# A helical minibinder against a Flavobacterium response regulator

The surface covered by this minibinder lay on a DNA-binding response regulator from Flavobacterium. It centred on a helix that mixed exposed hydrophobic side chains with acidic ones, flanked by loops. Nothing was tested at the bench: all structures and binding outcomes were computed predictions.

Target sequence: MIAVLIVEDEPLIAEDIKQTCLENKIEVAGIAYSLEDAITVLEEKKVDYVLLDIQLGNSNDGLEIGKRLSEEYFIPFSYITSFSDAQIVAQVKLTKPSGYLTKPFRNRDIIIQIELGLDIAARLHKPEMPNLKQINKMVTAELTQREYEMIIELCNGKSNIEIANSLFVSMNTVKTHLKNIFSKLDVKSRTELITKVFS

Starting binder, 83 residues: MTDREIWRERRREAADRLLARFRRLLGGGGAEAELDELEALLEALVNSPDPSTSRKPHRLRRLLRRLDDAAARERRRRRRRRR

Folding the sequences together gives this model.
């Protein structure tokens, strides 16, 4: 079941969005009235989509939350806000939302935003490479940033010579790094590495 | 219809739905004073000409928390009686 975080400081509107989600079999992970509340939910609960007002209280903290959703959490989101001027639109684009809805809105528009935003995100995100922190939970000796870069190339189907060219290193350097990577991940082949990374 | 009128109508609909939900969950019990307080507060918010952080949003948040807690207690009571 899809779990949505609602970030909106007007409680009546937040509760109305929540009820609309529940009526359409969408779970609500929480209502956050501030940046701090939103971060708490994102750290403690599963969140698949965020509905996000730009203005929270007297600040545009919604833009900071949107930036973190794109860059740290990798969770798709829509802005739902009263702001529509050109200056705000430029800042909004930099946070890479999946949608933007101005107030006032219809209940159906909320559901459309969630459904389309998830579909867009799914089409753009093939099974995603785990980040370096996630892969390092699989190993006892941590991978370097350079070793992680090589794993990315391997998972994209690159041959050893293609990796050497892409990373501007010799074939012997590629082979040395692969031995270290295989040892750290406790795998014996390229196929086992790929299987373990996407498990 | 102006954006202001549309937004007021939206808030009225939201308020009616919210009040109906809590009356369904808690009506006829010990929470009637809180339900009456909710109704009065929602009327004040819907009739406000301009939303403001200085207007009653903290009171509504606190009241909703109390009502959510009461509804959770009532839901647990009903489950225990069915068992």
């Amino acid at each position: 079941m899809i779990a949505v975080l609602i970030v909106e400081d007007e409680p009546l509107i937040a509760e109305d969005i929540k009820q609309t989600c529940l009526e359409n079999k969408i779970e609500v992970a929480g209502i956050a009235y501030s940046l701090e509340d939103a971060i708490t939910v994102l750290e403690e609960k599963k969140v698949d989509y965020v509905l996000l007002d730009i203005q929270l209280g007297n600040s545009n903290d919604g833009l900071e939350i949107g930036k973190r959703l794109s860059e740290e959490y990798f969770i798709p989101f829509s802005y739902i806000t009263s702001f529509s001027d050109a200056q705000i639109v430029a800042q909004v684009k930099l946070t890479k939302p999946s949608g933007y809805l101005t107030k006032p809105f219809r209940n159906r528009d909320i559901i459309i935003q969630i459904e389309l935003g998830l579909d867009i995100a799914a089409r753009l995100h093939k099974p995603e490479m785990p980040n370096l922190k996630q892969i390092n939970k699989m190993v006892t000796a941590e991978l370097t940033q350079r070793e992680y870069e090589m794993i990315i190339e391997l998972c994209n189907g690159k041959s050893n010579i293609e990796i050497a060219n892409s990373l501007f290193v010799s074939m012997n350097t590629v082979k040395t790094h692969l031995k270290n990577i295989f040892s750290k991940l406790d795998v014996k082949s390229r196929t086992e590495l790929i299987t373990k990374v996407f498990s | 219809m102006t954006d202001r009128e549309i937004w007021r109508e939206r808030r009225r609909e939201a308020a009616d739905r919210l009040l109906a939900r809590f009356r369904r969950l808690l009506g006829g019990g010990g929470a009637e004073a809180e339900l009456d307080e909710l109704e009065a507060l929602l009327e004040a918010l819907v009739n406000s000409p301009d939303p403001s952080t200085s207007r009653k949003p903290h009171r509504l948040r606190r009241l909703l928390r109390r009502l959510d807690d009461a509804a959770a207690r009532e839901r647990r009571r009903r489950r225990r009686r069915r068992r």

Residues belong to the binder unless marked as the target's. At the start, side chains from all three binder helices surrounded target L12. Along helix 1, arginines paired with target E10, E15, D16 and E23, while I6 and W7 rested against target P104. Helix 3 covered target P11 and Y33. This design served as the first lead.

## 1. R11W+A14D+R21K+L60K

Predicted binding was greatly reduced by R11W+A14D+R21K+L60K, and the starting design was retained. The variant could not be placed reliably on the target. R11 and R21 had formed salt bridges with target E10 and E15, while A14 and L60 had flanked target L12. Putting charges around that leucine, including an aspartate beside target D16, was plausibly costly, though no replacement was isolated.

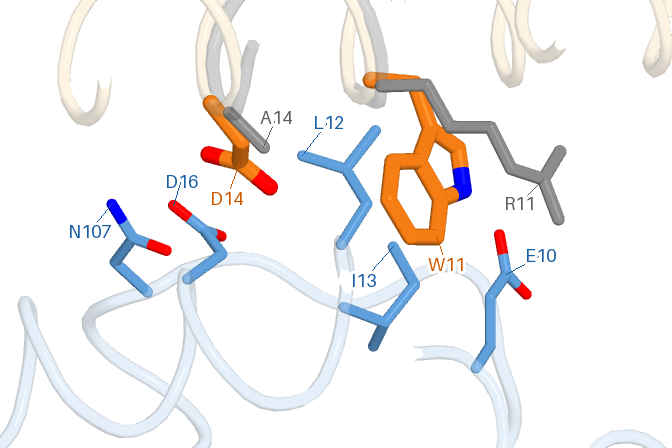
A14D and R11W laid onto the earlier pose, with old side chains gray, new ones orange, and target E10, L12, I13, D16 and N107 blue. Throughout, dashed lines are the polar contacts of just the one model drawn; the text goes by what most predictions agree on, which may be fewer bonds.

## 2. P57Q

P57Q was predicted to stabilize the complex, and this design became the current lead. The proline in helix 3 had only grazed target P11, whereas glutamine lay against target E10. Its longer, polar side chain probably suited the edge of this acidic loop.

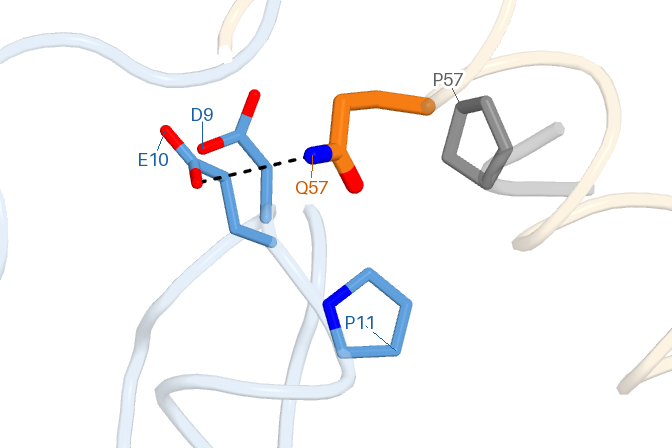
P57Q beside target D9, E10 and P11.

## 3. R61H+L64F

With R61H+L64F, the modelled interaction became much weaker, and neither replacement was kept. R61 had hydrogen-bonded to the backbone of target D9 and covered target P11 and Y33; histidine scarcely reached the tyrosine. Position 64 exchanged target P11 for target E15. The binder also shifted, breaking the salt bridge from R10 to target D16. Either replacement could have been responsible.

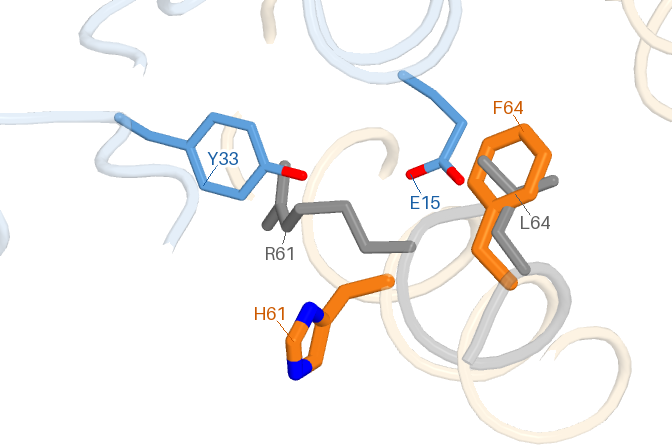
R61H+L64F near target E15 and Y33, with the old binder laid onto the new pose.

## 4. R10F+R61V

The R10F+R61V design was predicted to bind more tightly and took over as the current lead. R10 in helix 1 had made polar bonds to target D16, N107 and the backbone of target F105. In a shifted pose, phenylalanine instead nestled among target I13, P104 and F105. V61 still met target P11 and Y33, without the arginine's backbone hydrogen bond. Burial of nonpolar surface may have outweighed the lost polar bonds, although each replacement's share was unresolved.

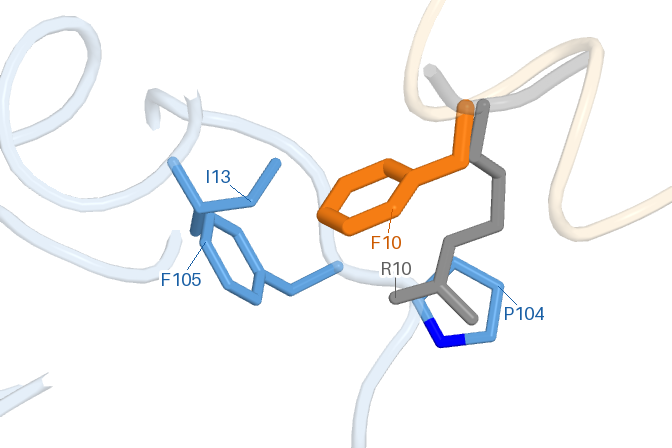
R10F among target I13, P104 and F105, with the old binder laid onto the new pose.

## 5. L60F

L60F left predicted binding essentially unchanged, so leucine stayed. Both side chains reached from helix 3 to target P11 and L12. The ring apparently fitted but offered little extra, even with a new contact between S52 and target D9.

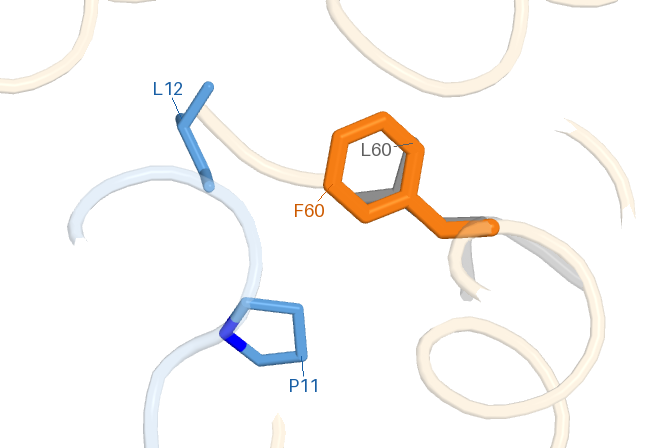
L60F next to target P11 and L12.

## 6. F10L

F10L was predicted to destabilize the complex severely and was discarded. Leucine still touched target I13 and P104 and added target K103, but it no longer reached target F105. Farther along helix 1, R21 lost a salt bridge to target E23. This single replacement suggested that hydrophobicity alone was insufficient, and that the pocket favored the size and flat face of an aromatic ring.

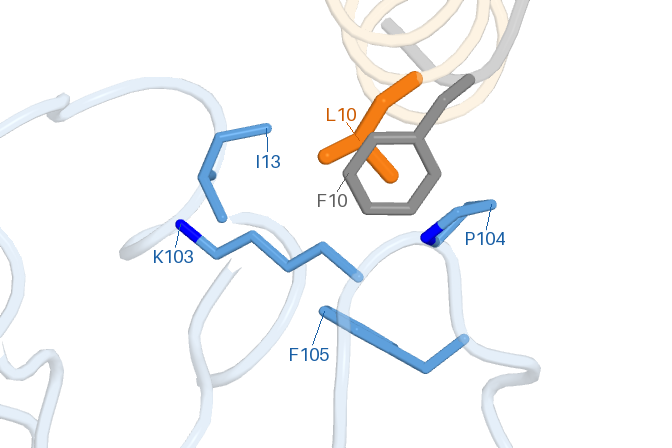
F10L with target I13, K103, P104 and F105.

## 7. R17Y+L45V+L60A+V61L

Predicted binding fell sharply with R17Y+L45V+L60A+V61L, leaving the current lead in place. No dependable bound arrangement emerged. R17 had paired with target D16 and hydrogen-bonded to target N107, L60 and V61 had covered target P11, and L45 had lacked a steady partner. Loss of the arginine's charge was one plausible cause among several.

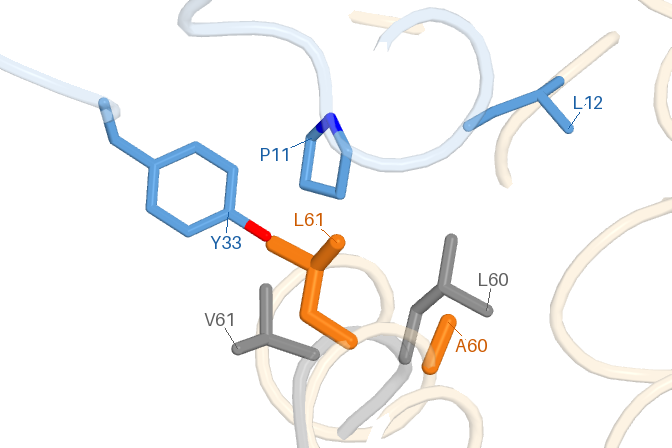
V61L and L60A laid onto the earlier pose near target P11, L12 and Y33.

## 8. R17Y+R75H

The design carrying R17Y+R75H was predicted to bind far more weakly and was dropped. Its position on the target was again uncertain. Tyrosine could not reproduce the salt bridge from R17 to target D16, and R75 in helix 3 had hydrogen-bonded to target Q19. The recurrence of R17Y cast suspicion on it, although it was never tried alone.

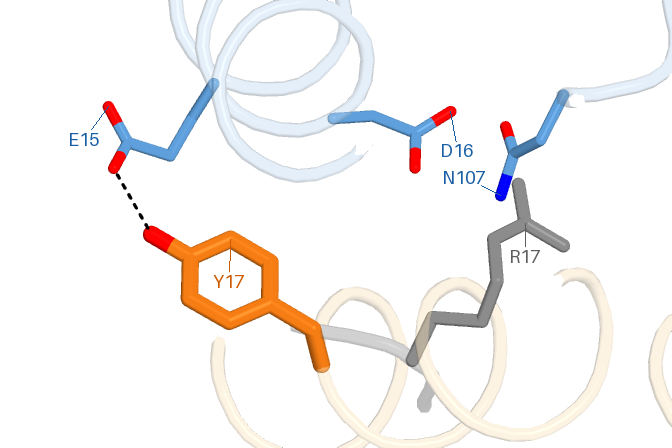
R17Y near target E15, D16 and N107.

## 9. A14L+L64F

A14L+L64F strengthened the modelled interaction, and both replacements entered the current lead. In helix 1, L14 kept the alanine's contacts with target L12 and D16 and extended to target I13. From helix 3, F64 retained target P11 and E15 and added target L12. Together they probably enclosed the hydrophobic part of the target helix more fully. In hindsight, R61H looked the likelier liability in design 3, though the surrounding residues had since changed.

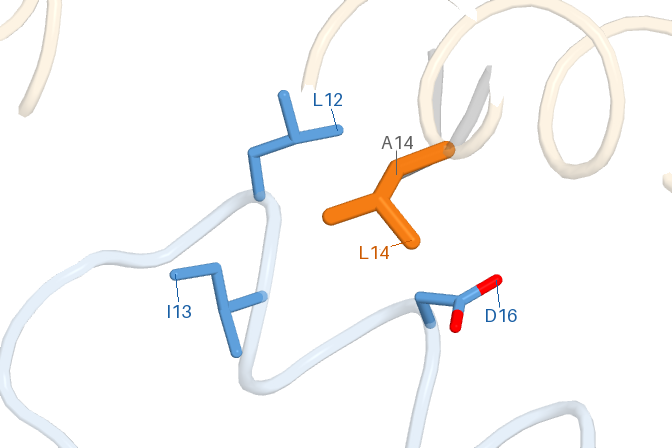
A14L against target L12, I13 and D16.

## 10. R21K+V61A

After R21K+V61A, predicted binding was much reduced, and the pair was rejected. R21 had bridged target D16 and E23 while hydrogen-bonding to target T20. Of those polar links, lysine kept only the one to target E23, perhaps because its amine could not span partners as arginine's broad guanidinium group did. Meanwhile, A61 lost target P11 and only brushed target Y33. Both losses may have contributed.

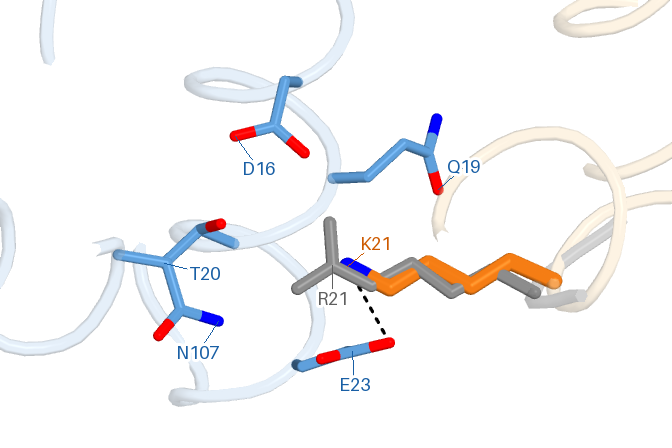
R21K with target D16, Q19, T20, E23 and N107.

## 11. W7M+S52A+L60A+V61A

W7M+S52A+L60A+V61A improved predicted binding and gave a new current lead. In a binder loop, A52 settled against target D9 and E10, where serine had made no lasting contact. The other replacements gave up contacts: M7 kept target K103 but left target S82, A60 kept target P11 but left target L12, and A61 hardly reached target Y33.

Smaller side chains may have let the loop sit closer, but the contacts did not fully explain the gain. The acceptance of V61A here pointed tentatively to R21K as the problem in design 10.

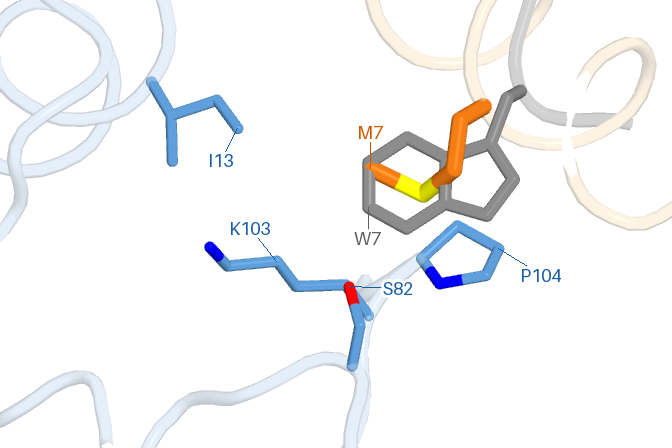
W7M near target I13, S82, K103 and P104.

## 12. R24E+L42N

The modelled interaction weakened with R24E+L42N, so the current lead stood. R24 in helix 1 had formed a salt bridge with target E23; glutamate found no stable partner and may have been repelled. In helix 2, position 42 remained at the fringe of target L12, although a polar asparagine could also have disturbed the binder's own packing.

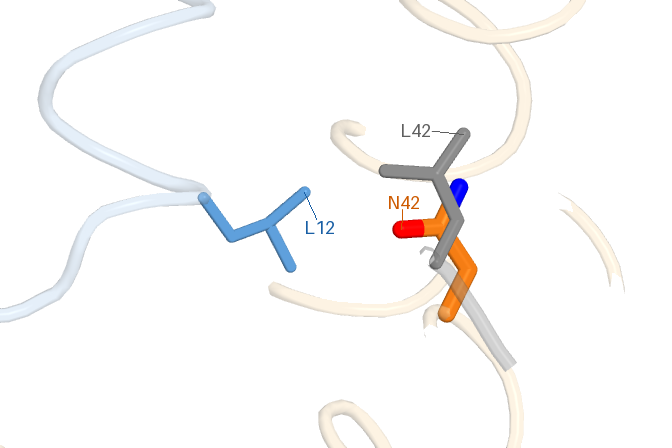
L42N beside target L12.

## 13. I6Y+F10Q

I6Y+F10Q was predicted to destabilize the complex and was not carried forward. I6 had leaned on target P104, and F10 had filled the space among target I13, K103, P104 and F105. Both new side chains merely skimmed target P104. A polar amide was probably a poor substitute for the ring, though the bulkier Y6 may have shared the blame.

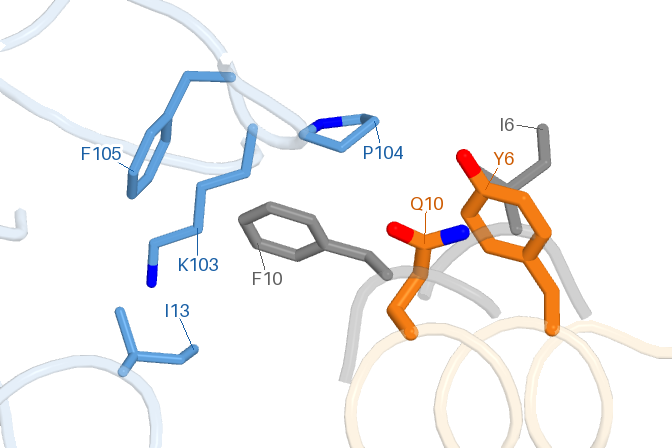
I6Y+F10Q with target I13, K103, P104 and F105.

## 14. F10D+R11I+A15F+Q57F

A large reduction in predicted binding followed F10D+R11I+A15F+Q57F, and the design was set aside. With no trustworthy pose, only the former contacts offered clues. Aspartate replaced the ring in the hydrophobic pocket, and isoleucine removed the charge paired with target E10. Phenylalanines took the places of A15, close against target L12, and Q57, which by now hydrogen-bonded to the backbone of target D9. Any of these could have hurt.

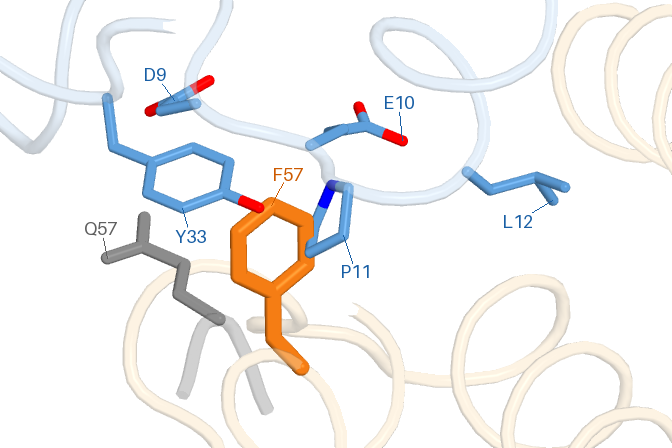
Q57F laid onto the earlier pose near target D9, E10, P11, L12 and Y33.

## 15. R17S+V46M

The R17S+V46M design was predicted to bind more weakly and did not displace the current lead. Short, neutral serine lost the salt bridge to target D16 and the contact with target N107. Position 46 in helix 2 made only glancing contact with target L12 before and after. As in designs 7 and 8, the result was consistent with a need for a long, positive side chain at position 17.

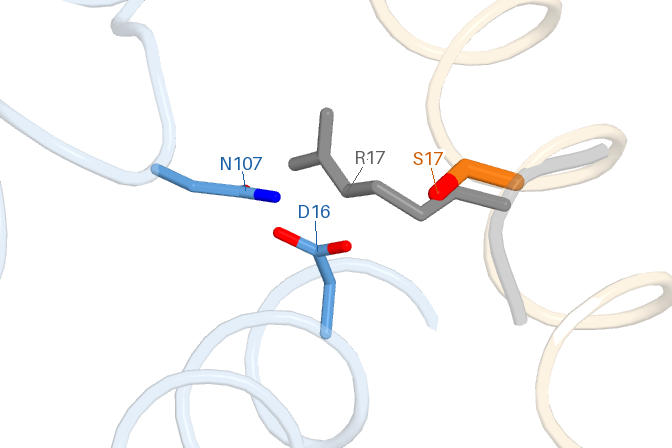
R17S facing target D16 and N107.

## 16. I6V+Q57S

I6V+Q57S reduced predicted binding, and neither replacement was adopted. Valine preserved the contact with target P104. Serine still touched target P11 but lost glutamine's contact with target Y33 and its hydrogen bond to the backbone of target D9. Position 57 therefore seemed to need reach, which a small polar residue could not supply.

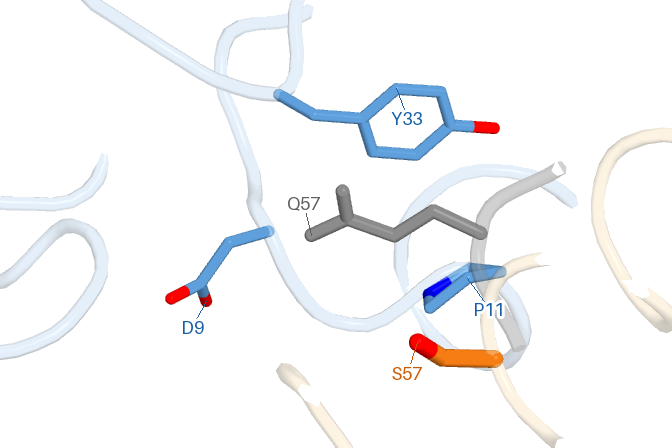
Q57S near target D9, P11 and Y33.

## 17. A52S+Q57L

With A52S+Q57L, the modelled interaction got weaker, and the current lead was retained. Restoring serine at position 52 released target D9 and E10. L57 covered target P11 and Y33 as glutamine had, but its side chain could not donate a hydrogen bond. Both replacements plausibly loosened the hold on the same target loop.

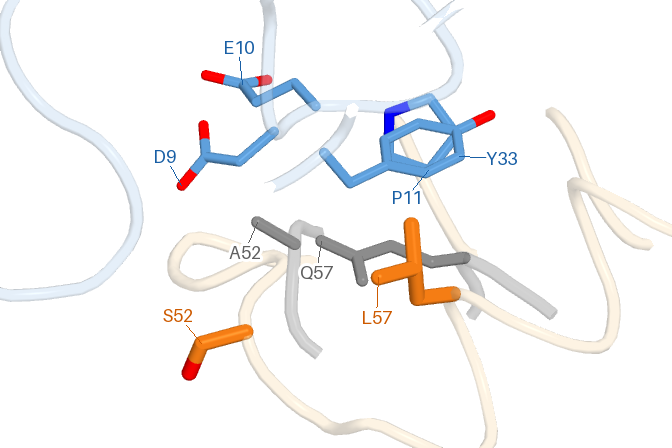
A52S+Q57L with target D9, E10, P11 and Y33.

## What the target favored

Design 11 was the best overall, with a confidently modelled interface and predicted binding far stronger than at the start. It differed from the starting binder by W7M+R10F+A14L+S52A+P57Q+L60A+R61A+L64F.

Final sequence: MTDREIMREFRRELADRLLARFRRLLGGGGAEAELDELEALLEALVNSPDPATSRKQHRAARLFRRLDDAAARERRRRRRRRR

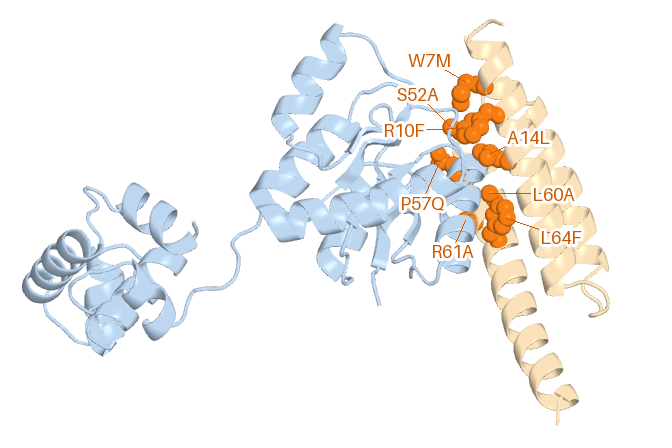
The final complex, with the target pale blue, the binder pale orange, and side chains that differ from the start as orange spheres.

The predictions favored a hydrophobic centre carried mainly by helix 1. The clearest preference was for phenylalanine at position 10, among target I13, P104 and F105. Larger nonpolar residues at positions 14 and 64 were favored as a pair against the target helix. Around this centre, arginines at positions 11, 17, 21 and 24 matched target E10, D16 and E23, although the evidence for them came from combined replacements.

At the target loop containing D9 and E10, the predictions favored glutamine at position 57, long enough to reach target Y33 and able to hydrogen-bond to the target backbone. Alanine appeared to suit position 52, and in its company positions 60 and 61 could also be small. The models argued against aliphatic or polar substitutes for F10 and, less directly, against removing the arginines that faced target D16 and E23, placing new charges beside target L12, or making position 57 short or purely hydrophobic.